The starting design was a 118-residue nanobody (VHH) against an Hpt domain-containing protein from Nisaea.

Target sequence: MSPAVLRRLEAVVNESRERFVVDLAGRLRTLRAAVQELIDGNMEQRDLLSLVFDESLQIKGMGGTIGYNVLSLIATTLNDFVTGRTKIGRIQFEILQLHIDAMYVVIADRITDNGGILEDQVLSGLRTAVRKFG

Starting nanobody: EVQLVESGGGLVQAGGSLRLSCAASGSLFSSILMRWYRQAPGKQRELVASITSSGSTDYVDSVKGRFTISRDNAENTLYLQMNSLKPEDTAVYYCWDFVRGPDAGSYWGQGTQVTVSS

Co-folded model of the target and the binder:
Amino acid sequence: MSPAVLRRLEAVVNESRERFVVDLAGRLRTLRAAVQELIDGNMEQRDLLSLVFDESLQIKGMGGTIGYNVLSLIATTLNDFVTGRTKIGRIQFEILQLHIDAMYVVIADRITDNGGILEDQVLSGLRTAVRKFG
Amino acid sequence: EVQLVESGGGLVQAGGSLRLSCAASGSLFSSILMRWYRQAPGKQRELVASITSSGSTDYVDSVKGRFTISRDNAENTLYLQMNSLKPEDTAVYYCWDFVRGPDAGSYWGQGTQVTVSS
Repeated sequence: MSPAVLRRLEAVVNESRERFVVDLAGRLRTLRAAVQELIDGNMEQRDLLSLVFDESLQIKGMGGTIGYNVLSLIATTLNDFVTGRTKIGRIQFEILQLHIDAMYVVIADRITDNGGILEDQVLSGLRTAVRKFG
Repeated sequence: EVQLVESGGGLVQAGGSLRLSCAASGSLFSSILMRWYRQAPGKQRELVASITSSGSTDYVDSVKGRFTISRDNAENTLYLQMNSLKPEDTAVYYCWDFVRGPDAGSYWGQGTQVTVSS
């Protein structure tokens, strides 16, 4: 997915006034900021992975509460991916970022009533990445 | 928006002690990870110590056993106790805080100078 498309999807998510979307946006902002701090050398992998574990667990619960199965699936897959890890390589780090991006995509797709087309593409891409490189 | 103000720096003789403070403008409840960094003239900023919201700590090897990081959520303050100071500890010390939520991101203090004379 192009960076420009992702930025537009982030804008949709960040402008919503729906309560669960507002909370989710704050959590996604937290995760993206933490990834940036790791890239900038200000965060250790252990701390990033612990944060991802905590936040993905909360997002899984949020999806479960509102019946949003695809969100819960992405969050569960991310939570499983980081469980028990204190270090990851470059490729696993990219898989982590793809999950964060995927949550932006599927929520924005839901908000804009896009019929789930992006959800299917996202899930297929995540499954392939985890299978080949996870 | 989180603001951080360091204090407690100064001039001290080798072997001496200093305690740095970093006062946060908001509650440390939102703070996930806090750190002290330092930057000596002409050098890159380096990590000194970290503390998580659960109280787990970590230190760079050169300060282990001499420096102690701690946080006081009631006072919204991060501390760095520095003992057995050496001239090579001379630097500007910066507080860093990573917060969750609507203002998620990292925040830096302005720095406090520590000078250790021989």

Residues are numbered sequentially along each chain, not by an antibody scheme. All structures and binding changes described here were computed, and none was measured in the lab.

The nanobody sat across two helical stretches of the target and the loop between them. In CDR1, I32 rested against target L51 and L33 against target D47, while R35 formed a salt bridge with D47 and a hydrogen bond to the backbone of target N42. In CDR3, W96 lay against target E37 and N42, and F98 against T30, A33, A34, E37 and M43. Binder R100, G101 and A104 gathered around target T30, and S106 hydrogen-bonded to target E37. Each candidate was made from, and compared with, the parent sequence, meaning the best design up to that point.

The first candidate combined L33→Y in CDR1 with S106→A in CDR3, replacing the leucine against target D47 and the serine bonded to target E37. Its predicted affinity was higher, and it became the parent sequence. Y33 reached target M43 as well as D47 and hydrogen-bonded to the D47 backbone, while A106 stayed against E37 without the serine's bond. The ring's wider coverage may have helped, but neither substitution was tested alone.

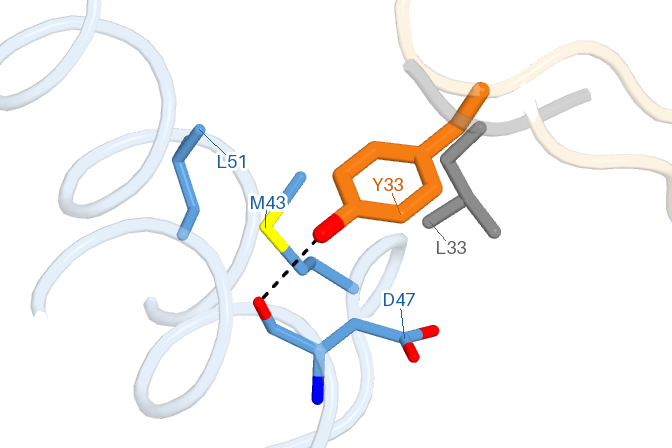
L33→Y beside target M43, D47 and L51, with the old side chain gray, the new one orange and target residues blue. Throughout, dashed lines are the polar contacts of just the one model drawn; the text follows the consensus of the predictions, so the two can differ.

A106→I enlarged the alanine resting on target E37. The substitution seemed to hurt predicted binding severely, and the model no longer placed the nanobody with confidence. A branched side chain probably needed more room than the space beside E37 offered.

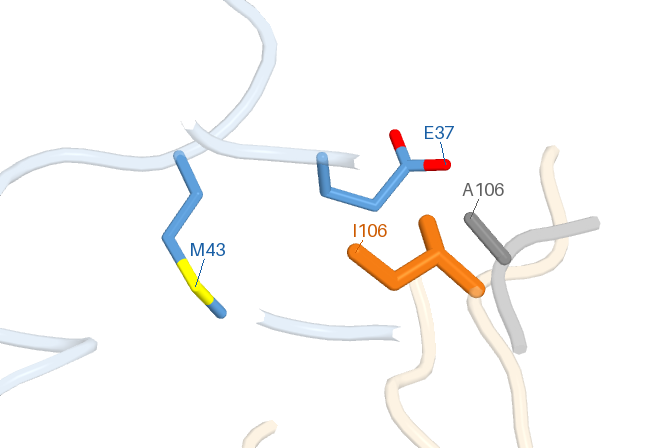
A106→I with target E37 and M43.

F29→G and S30→N changed two CDR1 residues that had no consistent contact with the target. With these on the binder, predicted binding was flat, and the parent sequence stayed. Neither new residue engaged the target, which probably explains why even removing a whole ring mattered little.

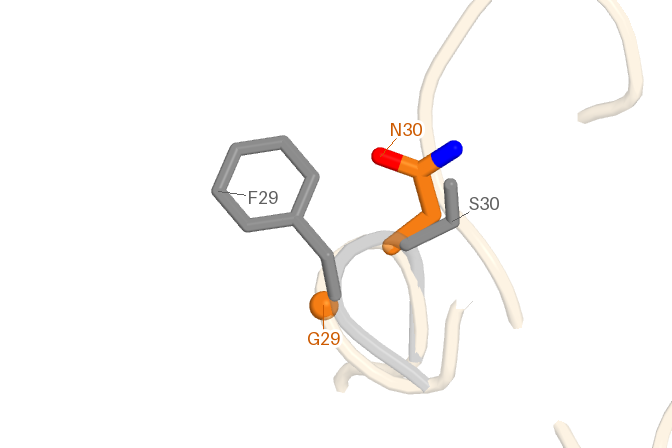
F29→G and S30→N, with no target residue near enough to be drawn.

F98→Y added a hydroxyl to the CDR3 ring lying among target T30, A33, A34, E37 and M43. Predicted affinity was far lower than for the parent sequence, with no reliable binding arrangement. The site was probably snug and largely nonpolar, leaving a hydroxyl short of space or of a hydrogen-bond partner.

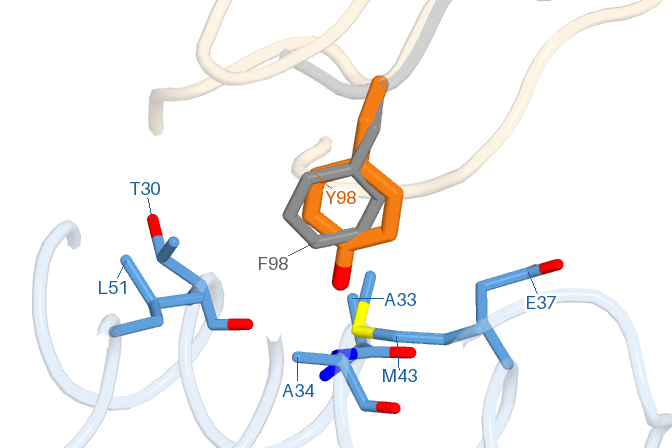
F98→Y laid onto the parent's pose, with target T30, A33, A34, E37, M43 and L51.

P102→N and G105→R altered CDR3 residues that only grazed target R29 and A33, respectively. The pair seemed to hurt predicted binding and was dropped. N102 hydrogen-bonded to R29 through both backbone and side chain, and R105 still only brushed A33, so the contacts did not explain the loss. Replacing a rigid proline and a flexible glycine may have disturbed the loop's preferred shape.

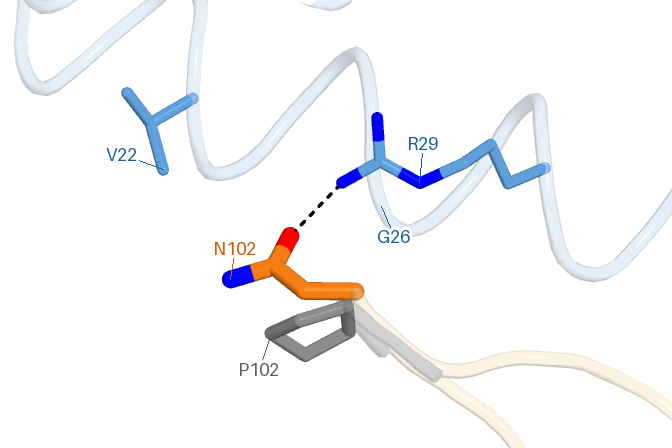
P102→N with target V22, G26 and R29.

G101→K and G105→D put charged side chains on two CDR3 glycines, the former bonded through its backbone to target T30 and the latter just touching target A33. Predicted binding went sharply down, and no dependable pose emerged. Glycine permits tight turns and close approaches that other residues do not, so either substitution could have been responsible.

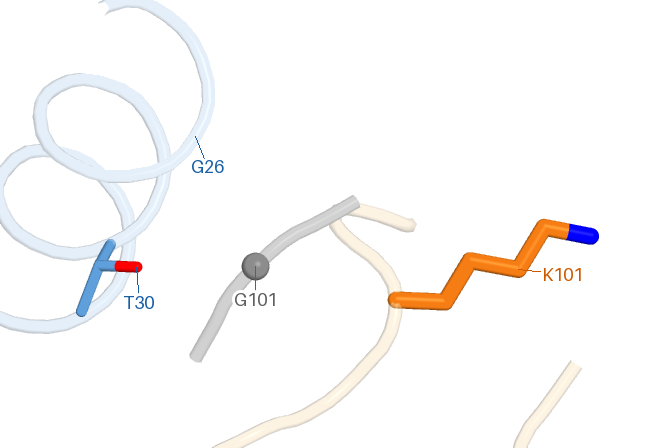
G101→K laid onto the parent's pose, with target G26 and T30.

Y33→F removed the hydroxyl from the tyrosine that contacted target M43 and D47, and R100→K replaced the CDR3 arginine against target T30. Predicted affinity was similar, and the parent sequence was retained. F33 kept the packing but lost the bond to the D47 backbone, and K100 still lay on T30. The ring may have mattered more than its hydroxyl, although the two substitutions could also have offset each other.

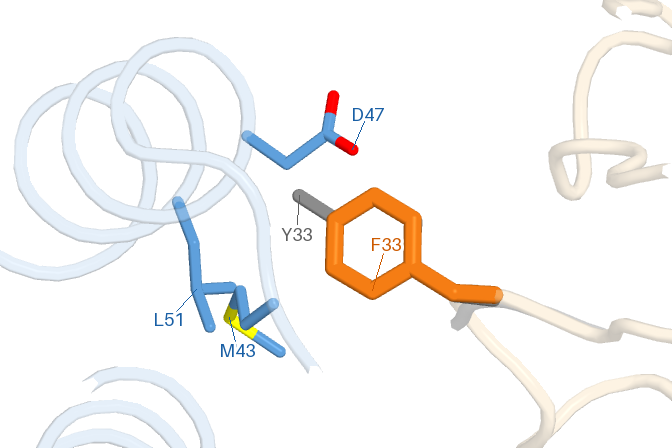
Y33→F with target M43, D47 and L51.

F98→M exchanged the ring nestled among target T30, A33, A34, E37 and M43 for a flexible nonpolar chain. This seemed to do great harm to predicted binding, leaving the nanobody's position uncertain. Together with the tyrosine result, it suggested that the site needed the flat shape of phenylalanine as well as its nonpolar character.

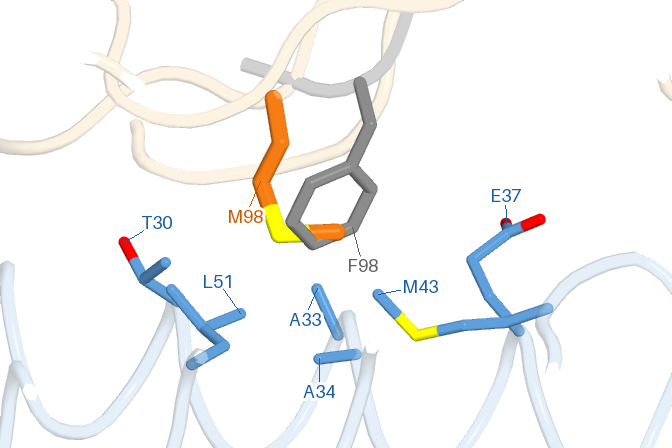
F98→M with target T30, A33, A34, E37, M43 and L51.

S30→N and R100→K were then paired, changing a serine with no regular target contact and the arginine on target T30. Predicted binding went up, and this candidate became the parent sequence. N30 remained out of contact and K100 lay on T30 as the arginine had, so the contacts offered no explanation. Each substitution had already appeared in a neutral pair, and neither could be credited alone.

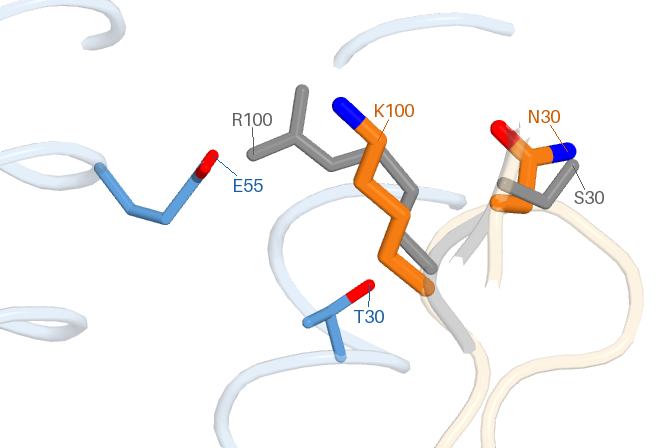
R100→K and S30→N with target T30 and E55.

R35→Y replaced the arginine linked to target D47 and the N42 backbone, while P102→W replaced the proline grazing target R29. Predicted affinity was far lower, and the model could not settle on a complex. Tyrosine removed a positive charge near the acidic D47, and tryptophan added considerable bulk to CDR3. Either might have upset the fit.

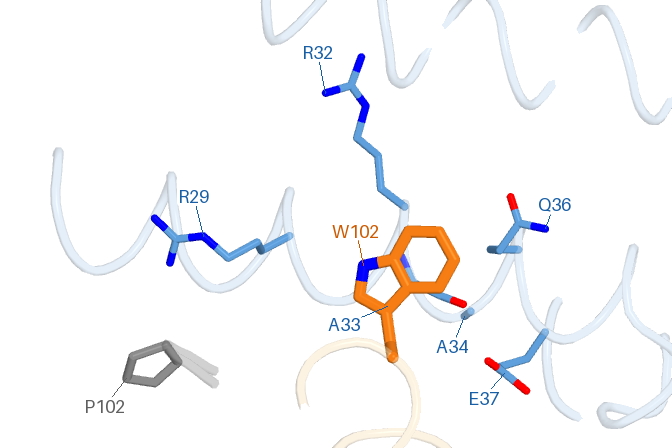
P102→W laid onto the parent's pose, with target R29, R32, A33, A34, Q36 and E37.

Y33→F, at the contact with target M43 and D47, came next with F98→D, in the site around target A33 and A34. The combination seemed very damaging to predicted binding and gave no trustworthy pose. Since F33 had been tolerated earlier, aspartate was the likelier cause. It removed the ring and put a negative charge on a mostly nonpolar patch near target E37.

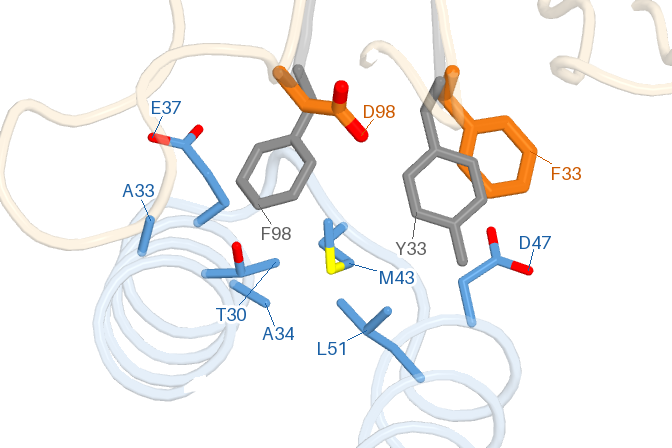
F98→D and Y33→F laid onto the parent's pose, with target T30, A33, A34, E37, M43, D47 and L51.

Y33→I and A106→Y changed the ring on target M43 and D47 and the alanine on target E37. Predicted binding fell steeply against the parent sequence, with no convincing placement. Crowding at binder position 106 would agree with the earlier isoleucine result there, though losing the ring at 33 may have contributed.

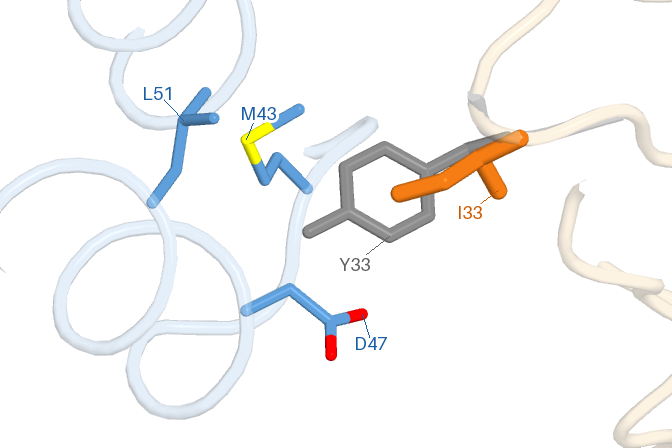
Y33→I laid onto the parent's pose, with target M43, D47 and L51.

R35→I removed the arginine bonded to target N42 and D47, and F98→Y again added a hydroxyl to the ring on target A33 and A34. Predicted affinity was much lower, and the docking was unresolved. F98→Y had produced such a drop by itself, so this candidate said little about isoleucine at 35.

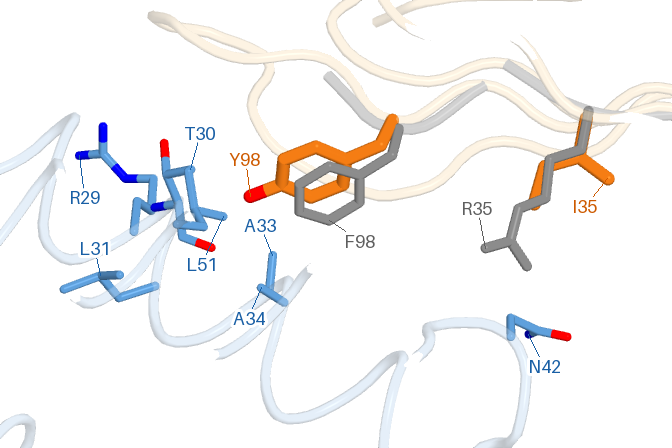
F98→Y and R35→I laid onto the parent's pose, with target R29, T30, L31, A33, A34, N42 and L51.

R35→K substituted lysine for the arginine that bridged to target D47 and bonded to the N42 backbone. It seemed to help predicted binding and was carried into the parent sequence. K35 kept the bond to N42 but not the salt bridge, which was therefore apparently dispensable. Its own contacts did not account for the gain, though a slimmer cation may have let the target loop sit more comfortably against the nanobody.

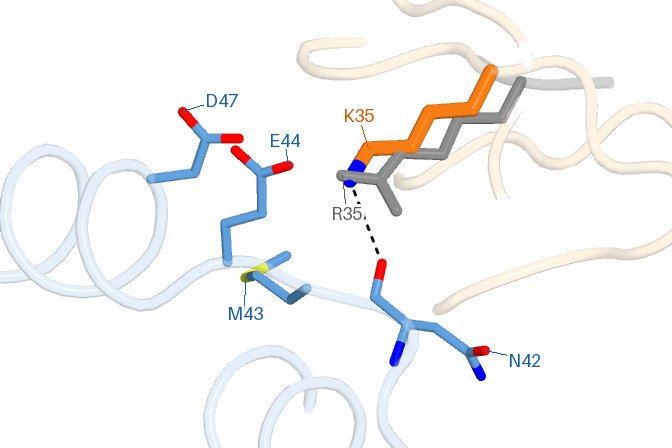
R35→K with target N42, M43, E44 and D47.

F29→G, still away from the target, was combined with P102→Q, at a proline whose backbone now hydrogen-bonded to target R29. Predicted binding was flat, and the parent sequence stood. G29 made no lasting contact, while Q102 bonded to target R29 and the backbone of target V22. Elsewhere, binder framework residue Y37 lost a bond to the target N42 backbone, so gains and losses may have cancelled.

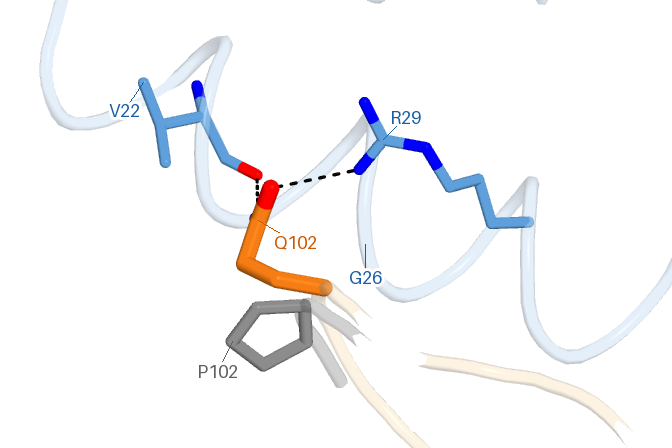
P102→Q with target V22, G26 and R29.

A106→F placed an aromatic ring where alanine met target E37. Predicted affinity was far lower than for the parent sequence, and no well-defined complex was found. Like isoleucine and tyrosine, phenylalanine was probably too large for this position.

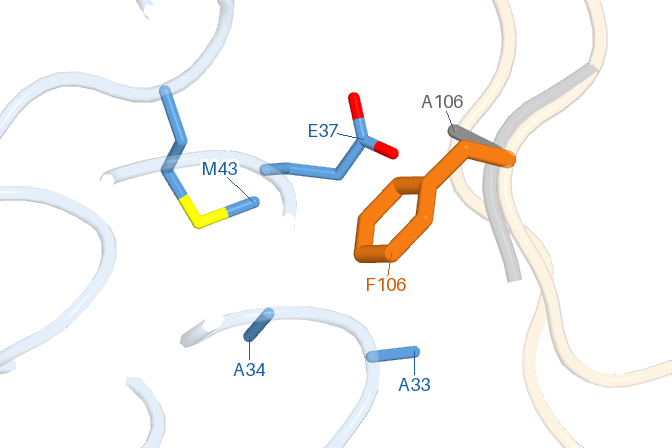
A106→F laid onto the parent's pose, with target A33, A34, E37 and M43.

K100→Q and A104→Q changed the CDR3 lysine on target T30 and the alanine against target R29 and T30. They seemed to hurt predicted binding badly, and the model lost confidence in the pose. Glutamine may have been too long at 104, or the positive charge at 100 may have mattered, but the pair could not separate these explanations.

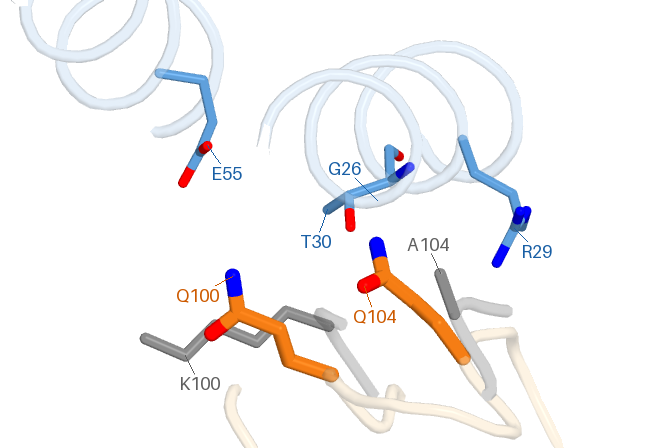
A104→Q and K100→Q laid onto the parent's pose, with target G26, R29, T30 and E55.

The best design overall was the R35→K candidate, which also carried S30→N, L33→Y, R100→K and S106→A. Its predicted binding was far better than that of the starting design, although confidence in the modelled interface was only moderate.

Final nanobody: EVQLVESGGGLVQAGGSLRLSCAASGSLFNSIYMKWYRQAPGKQRELVASITSSGSTDYVDSVKGRFTISRDNAENTLYLQMNSLKPEDTAVYYCWDFVKGPDAGAYWGQGTQVTVSS

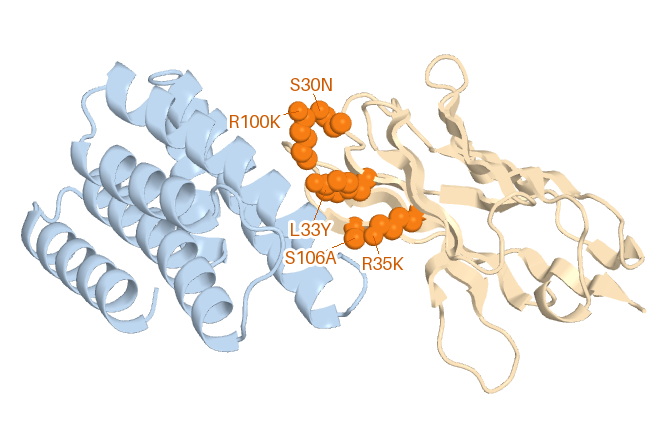
The whole final complex, with the target pale blue, the binder pale orange and side chains that differ from the start as orange spheres.

For this target, the predictions favored an interface built around binder F98, which covered target T30, A33, A34, E37, M43 and L51. Beside it they favored a small residue at 106 against target E37, an aromatic ring at 33 over target M43 and D47, and lysine over arginine at 35, bonded to the target N42 backbone. Near target R29 and T30, the best design kept a long cationic side chain at 100 and compact G101, P102, A104 and G105, although these were tested only in pairs and glutamine was tolerated at 102.

Untested supporting contacts came from binder I32 on target L51, W96 on target E37 and N42, framework Y37, R45 and W108 around target N42, and a salt bridge from CDR2 D58 to target R46. The predictions argued most clearly against replacing F98 or adding bulk at 106, and more tentatively against charged side chains on the CDR3 glycines. Extra hydrogen bonds or salt bridges were not in themselves a guide to better predicted binding, and close fit appeared to matter more.